Side-chain recognition between a helical minibinder and TsaE

The target was the tRNA threonylcarbamoyladenosine biosynthesis protein TsaE from Sneathiella: MAHPAIFRCRAASLGDTASIAARLADLLKPGDVIALGGTLGAGKTAFARAVIRHLAREEIDVPSPTYNLLLTYDFDDYCLYHYDLYRLESPEEALELDIDEAFDQGVSLIEWPDRLGRYLPENHLLVEITAEKDGAGARVFTFSGDERWRARLRPLMEVGDA

The starting binder had 66 residues: SEERRRKYRVRMERRKRQFAAMLRRKAFWMRIAAVAPGEERREIIEFYRRIGAHRERQYRIIEAKD

This is the structural model for those sequences.
Amino acid sequence: MAHPAIFRCRAASLGDTASIAARLADLLKPGDVIALGGTLGAGKTAFARAVIRHLAREEIDVPSPTYNLLLTYDFDDYCLYHYDLYRLESPEEALELDIDEAFDQGVSLIEWPDRLGRYLPENHLLVEITAEKDGAGARVFTFSGDERWRARLRPLMEVGDA
Amino acid sequence: SEERRRKYRVRMERRKRQFAAMLRRKAFWMRIAAVAPGEERREIIEFYRRIGAHRERQYRIIEAKD
């Protein structure tokens, strides 16, 4: 069941994208599942990279998982699971990608989340990334989720109101 | 402490499992690369070179913090 949009914001630059990513990253807790939507080239990997670099406090290399489907990052409070499921052949294949551990105790950033079918937790946050027409590389981020996510994201929403 | 040792064991077990899974996927994609057009072959090979280096750097950074 799709949740309604909670919040939408615009990133005019990669710096804006990094700021949005950093603010989301500071709100993440064990058990969180972040679904990243958008077409190929929309900026899903760049957003995930910005989240991961912020948590690492370092400009580490963050490749797209692509052929490997999953790359992980060990942080003090949790392991972050970066999934790219474009090449996932069936939802059942995800059972071999540590989703039980990831969705229980980790933080997951999932590119191409529809490939999980029924294995995508209903309480996920969806971050849809779309490119603006004539926006010179600008992106619009749309956050959708349940009331728990709405409450969680309030600090991010207040920046847009200022 | 006991909690720090437990977290270390969990982390090490996860790394072993993920390394084994990476090797299985690499083997699969290397077979595909062997029959792929040159550009596609290079992309697959370079990807696995890159994530191998990424994995080694990640381990070195964590060990330096110990």

The site ran from a target loop bearing Pro63, Tyr67 and Asn68 along a strand from Leu70 to Asp74, beside the target's acidic Glu93, Asp98 and Glu101. Two binder helices covered it, the first supplying arginines to the acidic residues and the second lying against the loop and strand. All structures and effects on binding described here were computed, and none was measured. Each round altered the parent sequence, meaning the best design up to that point.

Round 1 put lysine in place of Arg15 and leucine in place of Met22, both in the first helix. Predicted affinity was much lower. Arg15 had formed a salt bridge with target Asp74, and Met22 had rested against target Asn68. The variant could not be placed reliably, so the cost of these conservative mutations went unexplained.

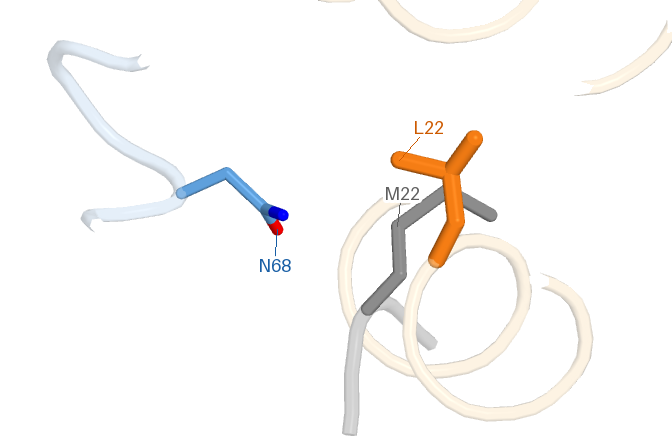
Leucine (orange) in place of Met22 (gray) near target Asn68 (blue), overlaid on the parent's pose. Only one of the repeated predictions is pictured each time, with dashes for its possible hydrogen bonds; the text goes by what most predictions agree on, which may be fewer bonds.

In round 2, phenylalanine in place of Arg55 and valine in place of Gln58 gave higher predicted affinity, and the variant became the parent sequence. In the second helix, Arg55 had made no lasting contact, whereas Phe55 lay against target Leu71. Val58 gave up glutamine's contacts with target Thr72 and Tyr73, and binder Ile62 left target Asp74. The new hydrophobic contact may have outweighed those losses.

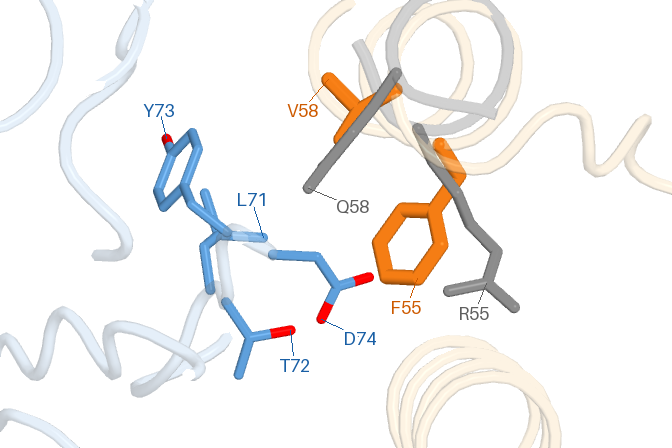
Phenylalanine in place of Arg55 and valine in place of Gln58, with target Leu71 to Asp74.

Round 3 tried methionine in place of Arg17 and tyrosine in place of Gln18, and predicted affinity was far lower. Tyr18 spread along the target strand and hydrogen-bonded to its backbone at Leu70. However, the salt bridges from Arg17 to target Asp98 and Glu101 vanished, as did that from binder Arg14 to target Asp74. Extra packing apparently could not repay the lost charge pairing.

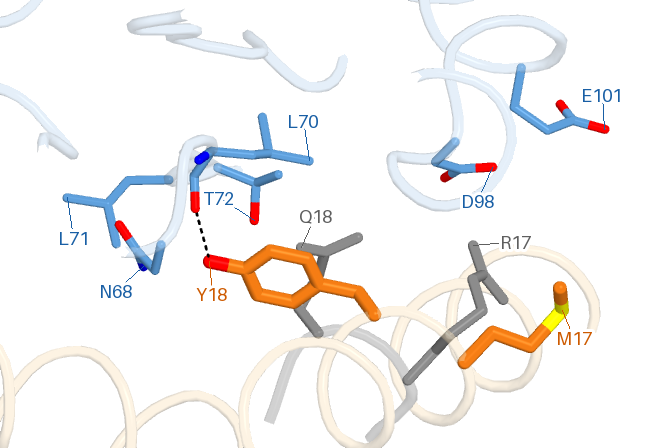
Methionine in place of Arg17 and tyrosine in place of Gln18, with target Leu70, Thr72, Asp98 and Glu101.

With glutamate in place of Ile51 and tryptophan in place of His54, round 4 had much lower predicted affinity. Ile51 had nestled among target Pro63, Asn68 and Leu71, while His54 had touched target Tyr73. No dependable model of the complex emerged. A charge in a largely nonpolar patch, or the bulkier ring, could have been responsible.

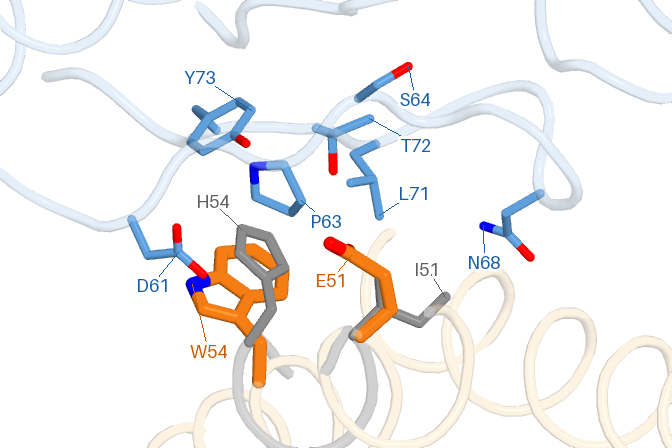
Glutamate in place of Ile51 and tryptophan in place of His54, overlaid on the parent's pose near target Pro63, Leu71 and Tyr73.

Round 5 introduced serine in place of Glu43 and phenylalanine in place of Ile51. Predicted affinity was again much lower. Ser43 kept a hydrogen bond to target Tyr67 but no longer lay against it, and Phe51 retained target Asn68 and Leu71 while losing Pro63. Both mutations seemed to loosen the fit to the loop.

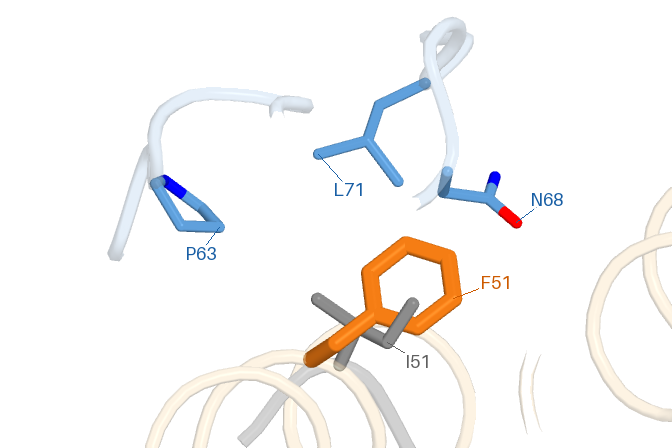
Phenylalanine in place of Ile51, with target Pro63, Asn68 and Leu71.

Phenylalanine in place of Arg15 and glutamate in place of Trp29 left predicted affinity far lower in round 6. Arg15 had paired with target Asp74, and Trp29 had both leaned on target Tyr67 and hydrogen-bonded to its backbone. The variant's position was uncertain, but neither new side chain had the chemistry to reproduce those interactions.

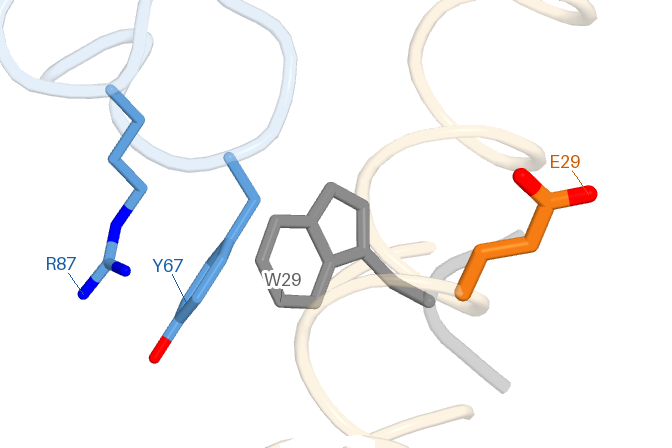
Glutamate in place of Trp29, overlaid on the parent's pose near target Tyr67 and Arg87.

Round 7 combined leucine in place of Arg17 with valine in place of Tyr59, and predicted affinity was much lower. Leucine could not pair with target Asp98 and Glu101, and valine lacked the hydroxyl suited to tyrosine's hydrogen bonds with target Thr72. The binder shifted, and its Arg11 and Arg14 lost contacts with target Asp74, suggesting that the polar links had helped hold it in register.

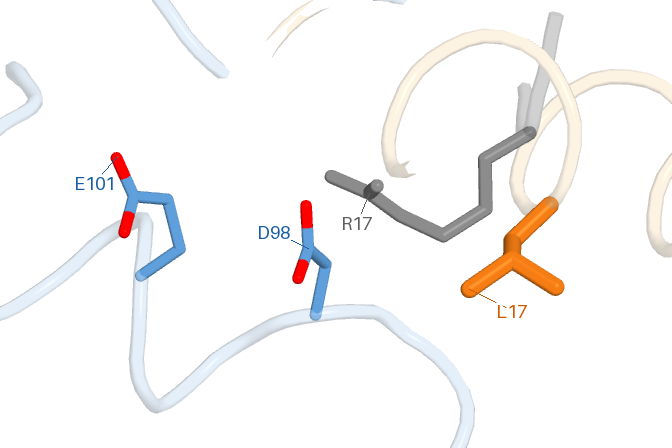
Leucine in place of Arg17, with target Asp98 and Glu101.

Round 8 set arginine in place of His54 and asparagine in place of Arg57. The result was far lower predicted affinity. In the parent sequence, His54 had met target Tyr73 and Arg57 had formed a salt bridge with target Asp61. Neutral asparagine could not keep that bridge, though without a trustworthy structure the cause remained open.

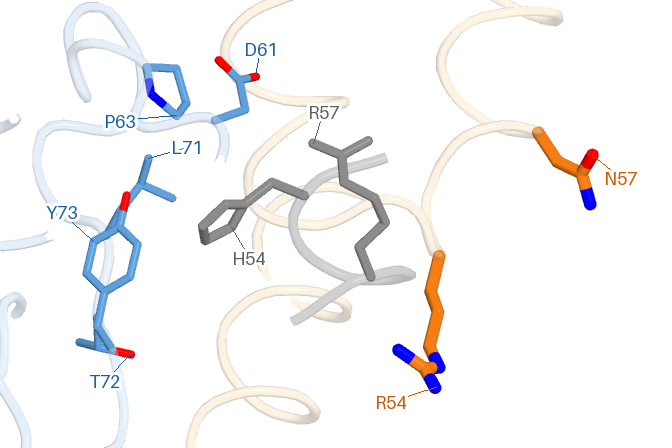
Arginine in place of His54 and asparagine in place of Arg57, overlaid on the parent's pose near target Asp61 and Tyr73.

In round 9, tyrosine in place of Arg11 and tryptophan in place of Arg14 made predicted affinity much lower. Arg11 had touched target Asp74, while Arg14 had bridged target Asp74 and Glu101 and lain against Cys79 and Tyr81 in the target's strand. The variant had no well-defined placement, plausibly because neutral rings were poor partners for this acidic patch.

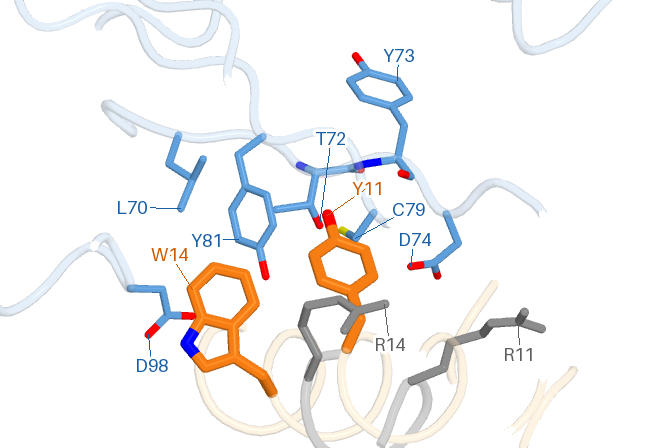
Tyrosine in place of Arg11 and tryptophan in place of Arg14, overlaid on the parent's pose near target Asp74, Cys79 and Tyr81.

Round 10 used valine in place of both Phe47 and His54, and predicted affinity was far lower. Phe47 had covered the target loop from Pro65 to Asn68, and His54 had adjoined target Tyr73. The new complex was too uncertain to interpret, although valine's branched side chain generally suits helices poorly.

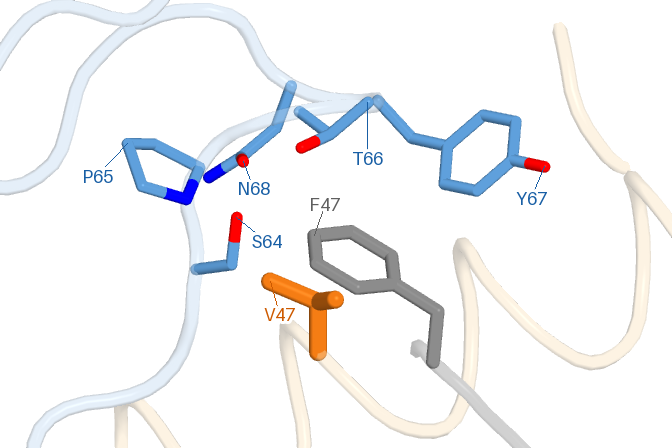
Valine in place of Phe47, with target Ser64 to Asn68.

Round 11 put glutamine in place of Val58 and arginine in place of Asp66. Predicted affinity was higher, and both mutations were kept. Gln58 touched target Tyr73 and hydrogen-bonded to the backbone of target Asp74, while binder Arg11 and Arg15 gained hydrogen bonds to target Asp76 and Thr72, respectively. Terminal Arg66 found no stable partner, but its charge may have suited the acidic surface.

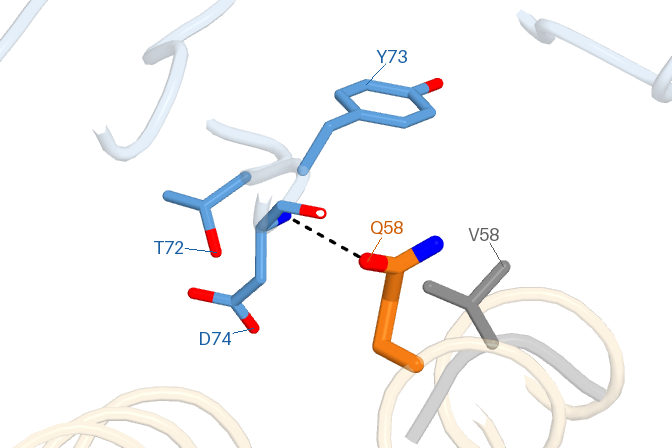
Glutamine in place of Val58, with target Thr72, Tyr73 and Asp74.

With asparagine in place of Gln18 and alanine in place of Phe47, round 12 reached higher predicted affinity and supplied the next parent sequence. Asn18 only grazed the target, losing glutamine's hydrogen bond to target Asp98, and Ala47 kept only Tyr67 of the target loop. Binder Tyr48 gained a hydrogen bond to target Asn68, perhaps because its smaller neighbor let the helix settle. Other hydrogen bonds disappeared, so the contacts did not fully explain the gain.

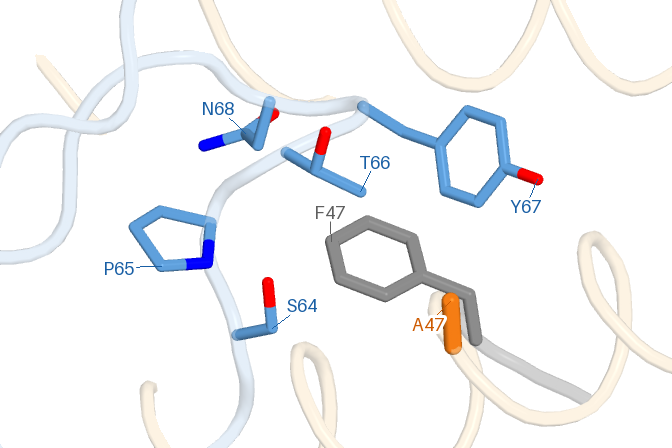
Alanine in place of Phe47, with target Ser64 to Asn68.

Leucine in place of both Arg11 and Ile51 gave much lower predicted affinity in round 13. Leu11 lost arginine's contact with target Asp74. Leu51 still met target Asn68 and Leu71, but binder Met22 and Glu43 came away from the target loop. The lost arginine or the altered branching at position 51 may have disturbed the wider fit.

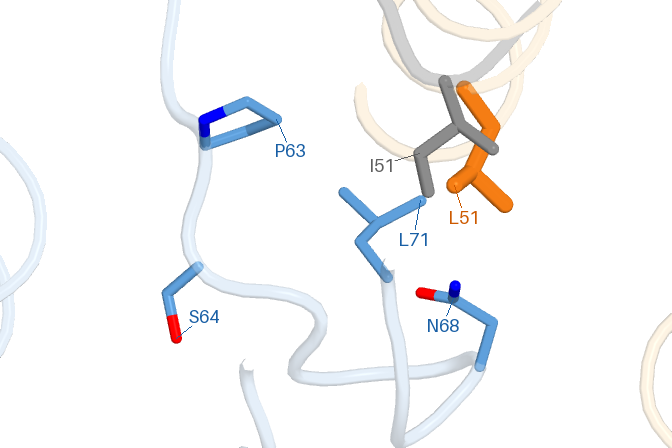
Leucine in place of Ile51, with target Pro63, Asn68 and Leu71.

Round 14 tried glutamine in place of Asn18 and glutamate in place of Trp29. Predicted affinity was far lower, and no reliable binding geometry was found. Since earlier parent sequences had carried Gln18, the likelier cause was removal of the tryptophan that had lain against target Tyr67 and Arg87.

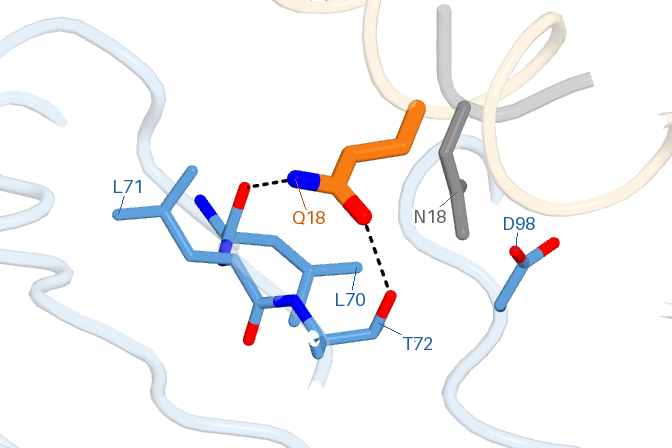
Glutamine in place of Asn18, with target Leu70, Thr72 and Asp98.

In round 15, tyrosine in place of Trp29 and isoleucine in place of Phe55 led to much lower predicted affinity. Tyr29 engaged target Asn68 instead of Tyr67 and Arg87, and binder Tyr48 lost its hydrogen bond to that asparagine. Ile55 surrendered only a faint contact with target Leu71, which suggested that an aromatic ring alone was not enough at position 29.

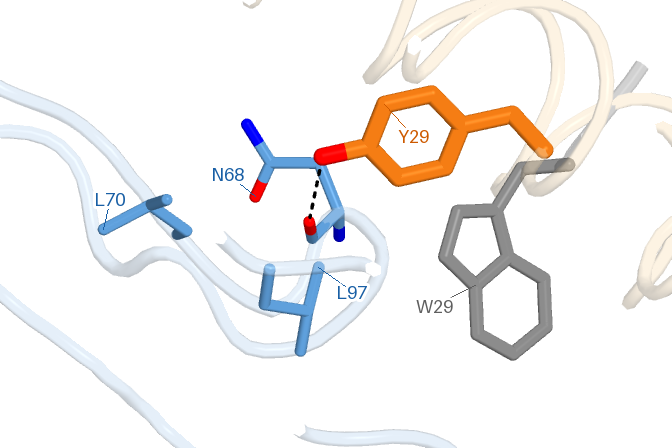
Tyrosine in place of Trp29 near target Asn68, Leu70 and Leu97, with the parent overlaid on the variant's pose.

Round 16 brought glutamine in place of Tyr48 and valine in place of His54, and predicted affinity was much lower. Gln48 kept a hydrogen bond to target Asn68 but lost hold of target Tyr67. Val54 fitted against target Pro63, Leu71 and Tyr73, yet could not supply histidine's hydrogen bond to the backbone of target Thr72. Each original ring had combined packing with hydrogen bonding, which probably mattered.

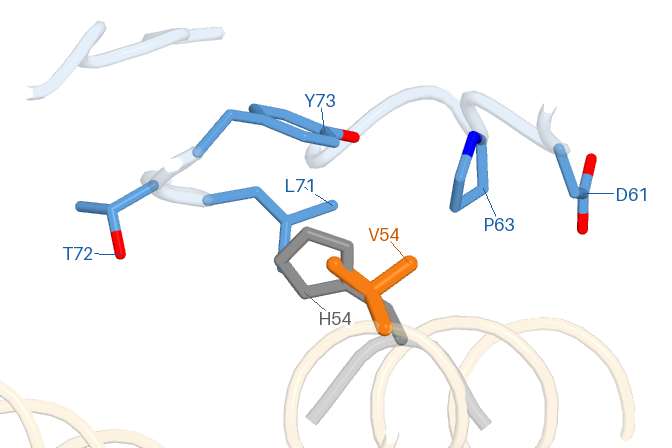
Valine in place of His54, with target Pro63, Leu71, Thr72 and Tyr73.

Glutamine in place of Glu43 and methionine in place of Gln58 made predicted affinity far lower in round 17. Gln43 merely brushed target Tyr67, to which glutamate had hydrogen-bonded, and Met58 lost the bond to the backbone of target Asp74. Similar size apparently did not compensate for different hydrogen-bonding chemistry.

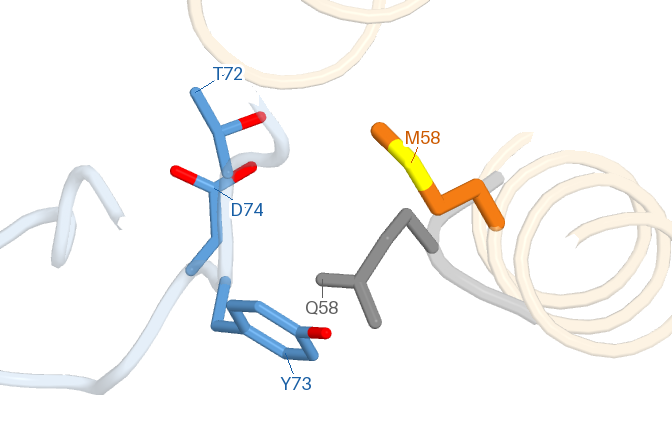
Methionine in place of Gln58, with target Thr72, Tyr73 and Asp74.

Round 18 put phenylalanine in place of Arg15 and glutamate in place of Arg50. Predicted affinity was essentially unchanged, and the parent sequence was retained. Arg15 by then had no persistent contact to lose. Glu50 still touched target Pro63 and removed a repulsion from target Arg49, but forfeited the salt bridge to target Asp61. These effects, with new bridges from binder Arg11 and Lys65 to target Asp74, may have balanced out.

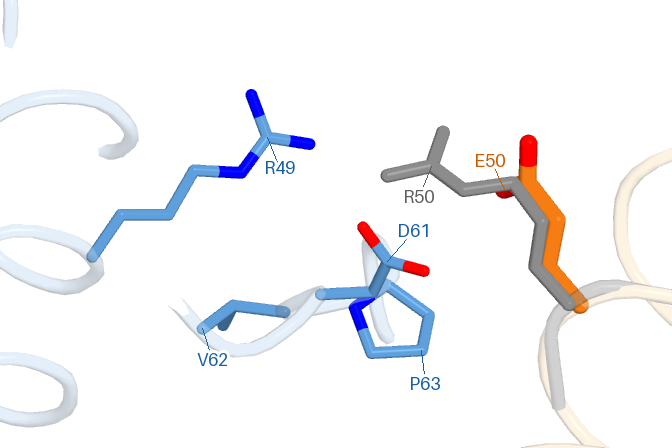
Glutamate in place of Arg50, with target Arg49, Asp61 and Pro63.

With tryptophan in place of Arg25 and glutamine in place of Tyr48, predicted affinity in round 19 was lower. Trp25 preserved the packing against target Asn68 and Leu69 but not the salt bridge to target Glu93. Gln48 scarcely reached target Tyr67, and binder Glu43 lost it too. New salt bridges to target Asp74 may have softened the loss.

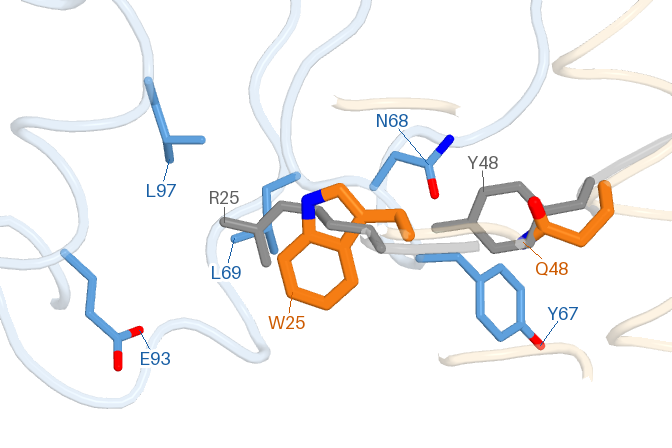
Tryptophan in place of Arg25 and glutamine in place of Tyr48, with target Tyr67, Asn68, Leu69 and Glu93.

The best design was that of round 12, with much higher predicted affinity than the start. It differed by asparagine in place of Gln18, alanine in place of Phe47, phenylalanine in place of Arg55 and arginine in place of Asp66: SEERRRKYRVRMERRKRNFAAMLRRKAFWMRIAAVAPGEERREIIEAYRRIGAHFERQYRIIEAKR

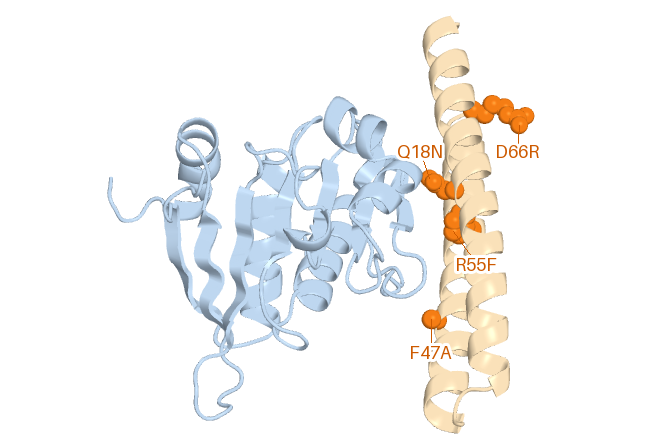
The final complex, with the target pale blue, the binder pale orange and the side chains that differ from the start as orange spheres.

Because mutations came in pairs, preferences at single positions remained inferences. On the acidic side of the site, the predictions favored arginines at binder positions 14, 17 and 25, paired with target Asp74, Asp98, Glu101 and Glu93. Around target Tyr67 and Asn68, they favored binder side chains that both packed and hydrogen-bonded, namely Trp29, Glu43 and Tyr48. Along the strand, they favored binder Ile51 against target Leu71, with binder His54 and Gln58 bonding to the target backbone.

Binder position 47 accepted alanine and position 55 phenylalanine, while positions 15 and 50 tolerated joint replacement in the best design. The predictions argued against trading the charge-paired arginines of the first helix for hydrophobic residues, introducing an acid at position 29 or 51, reshaping Ile51, or giving up the hydrogen-bonding rings at positions 29, 48 and 54.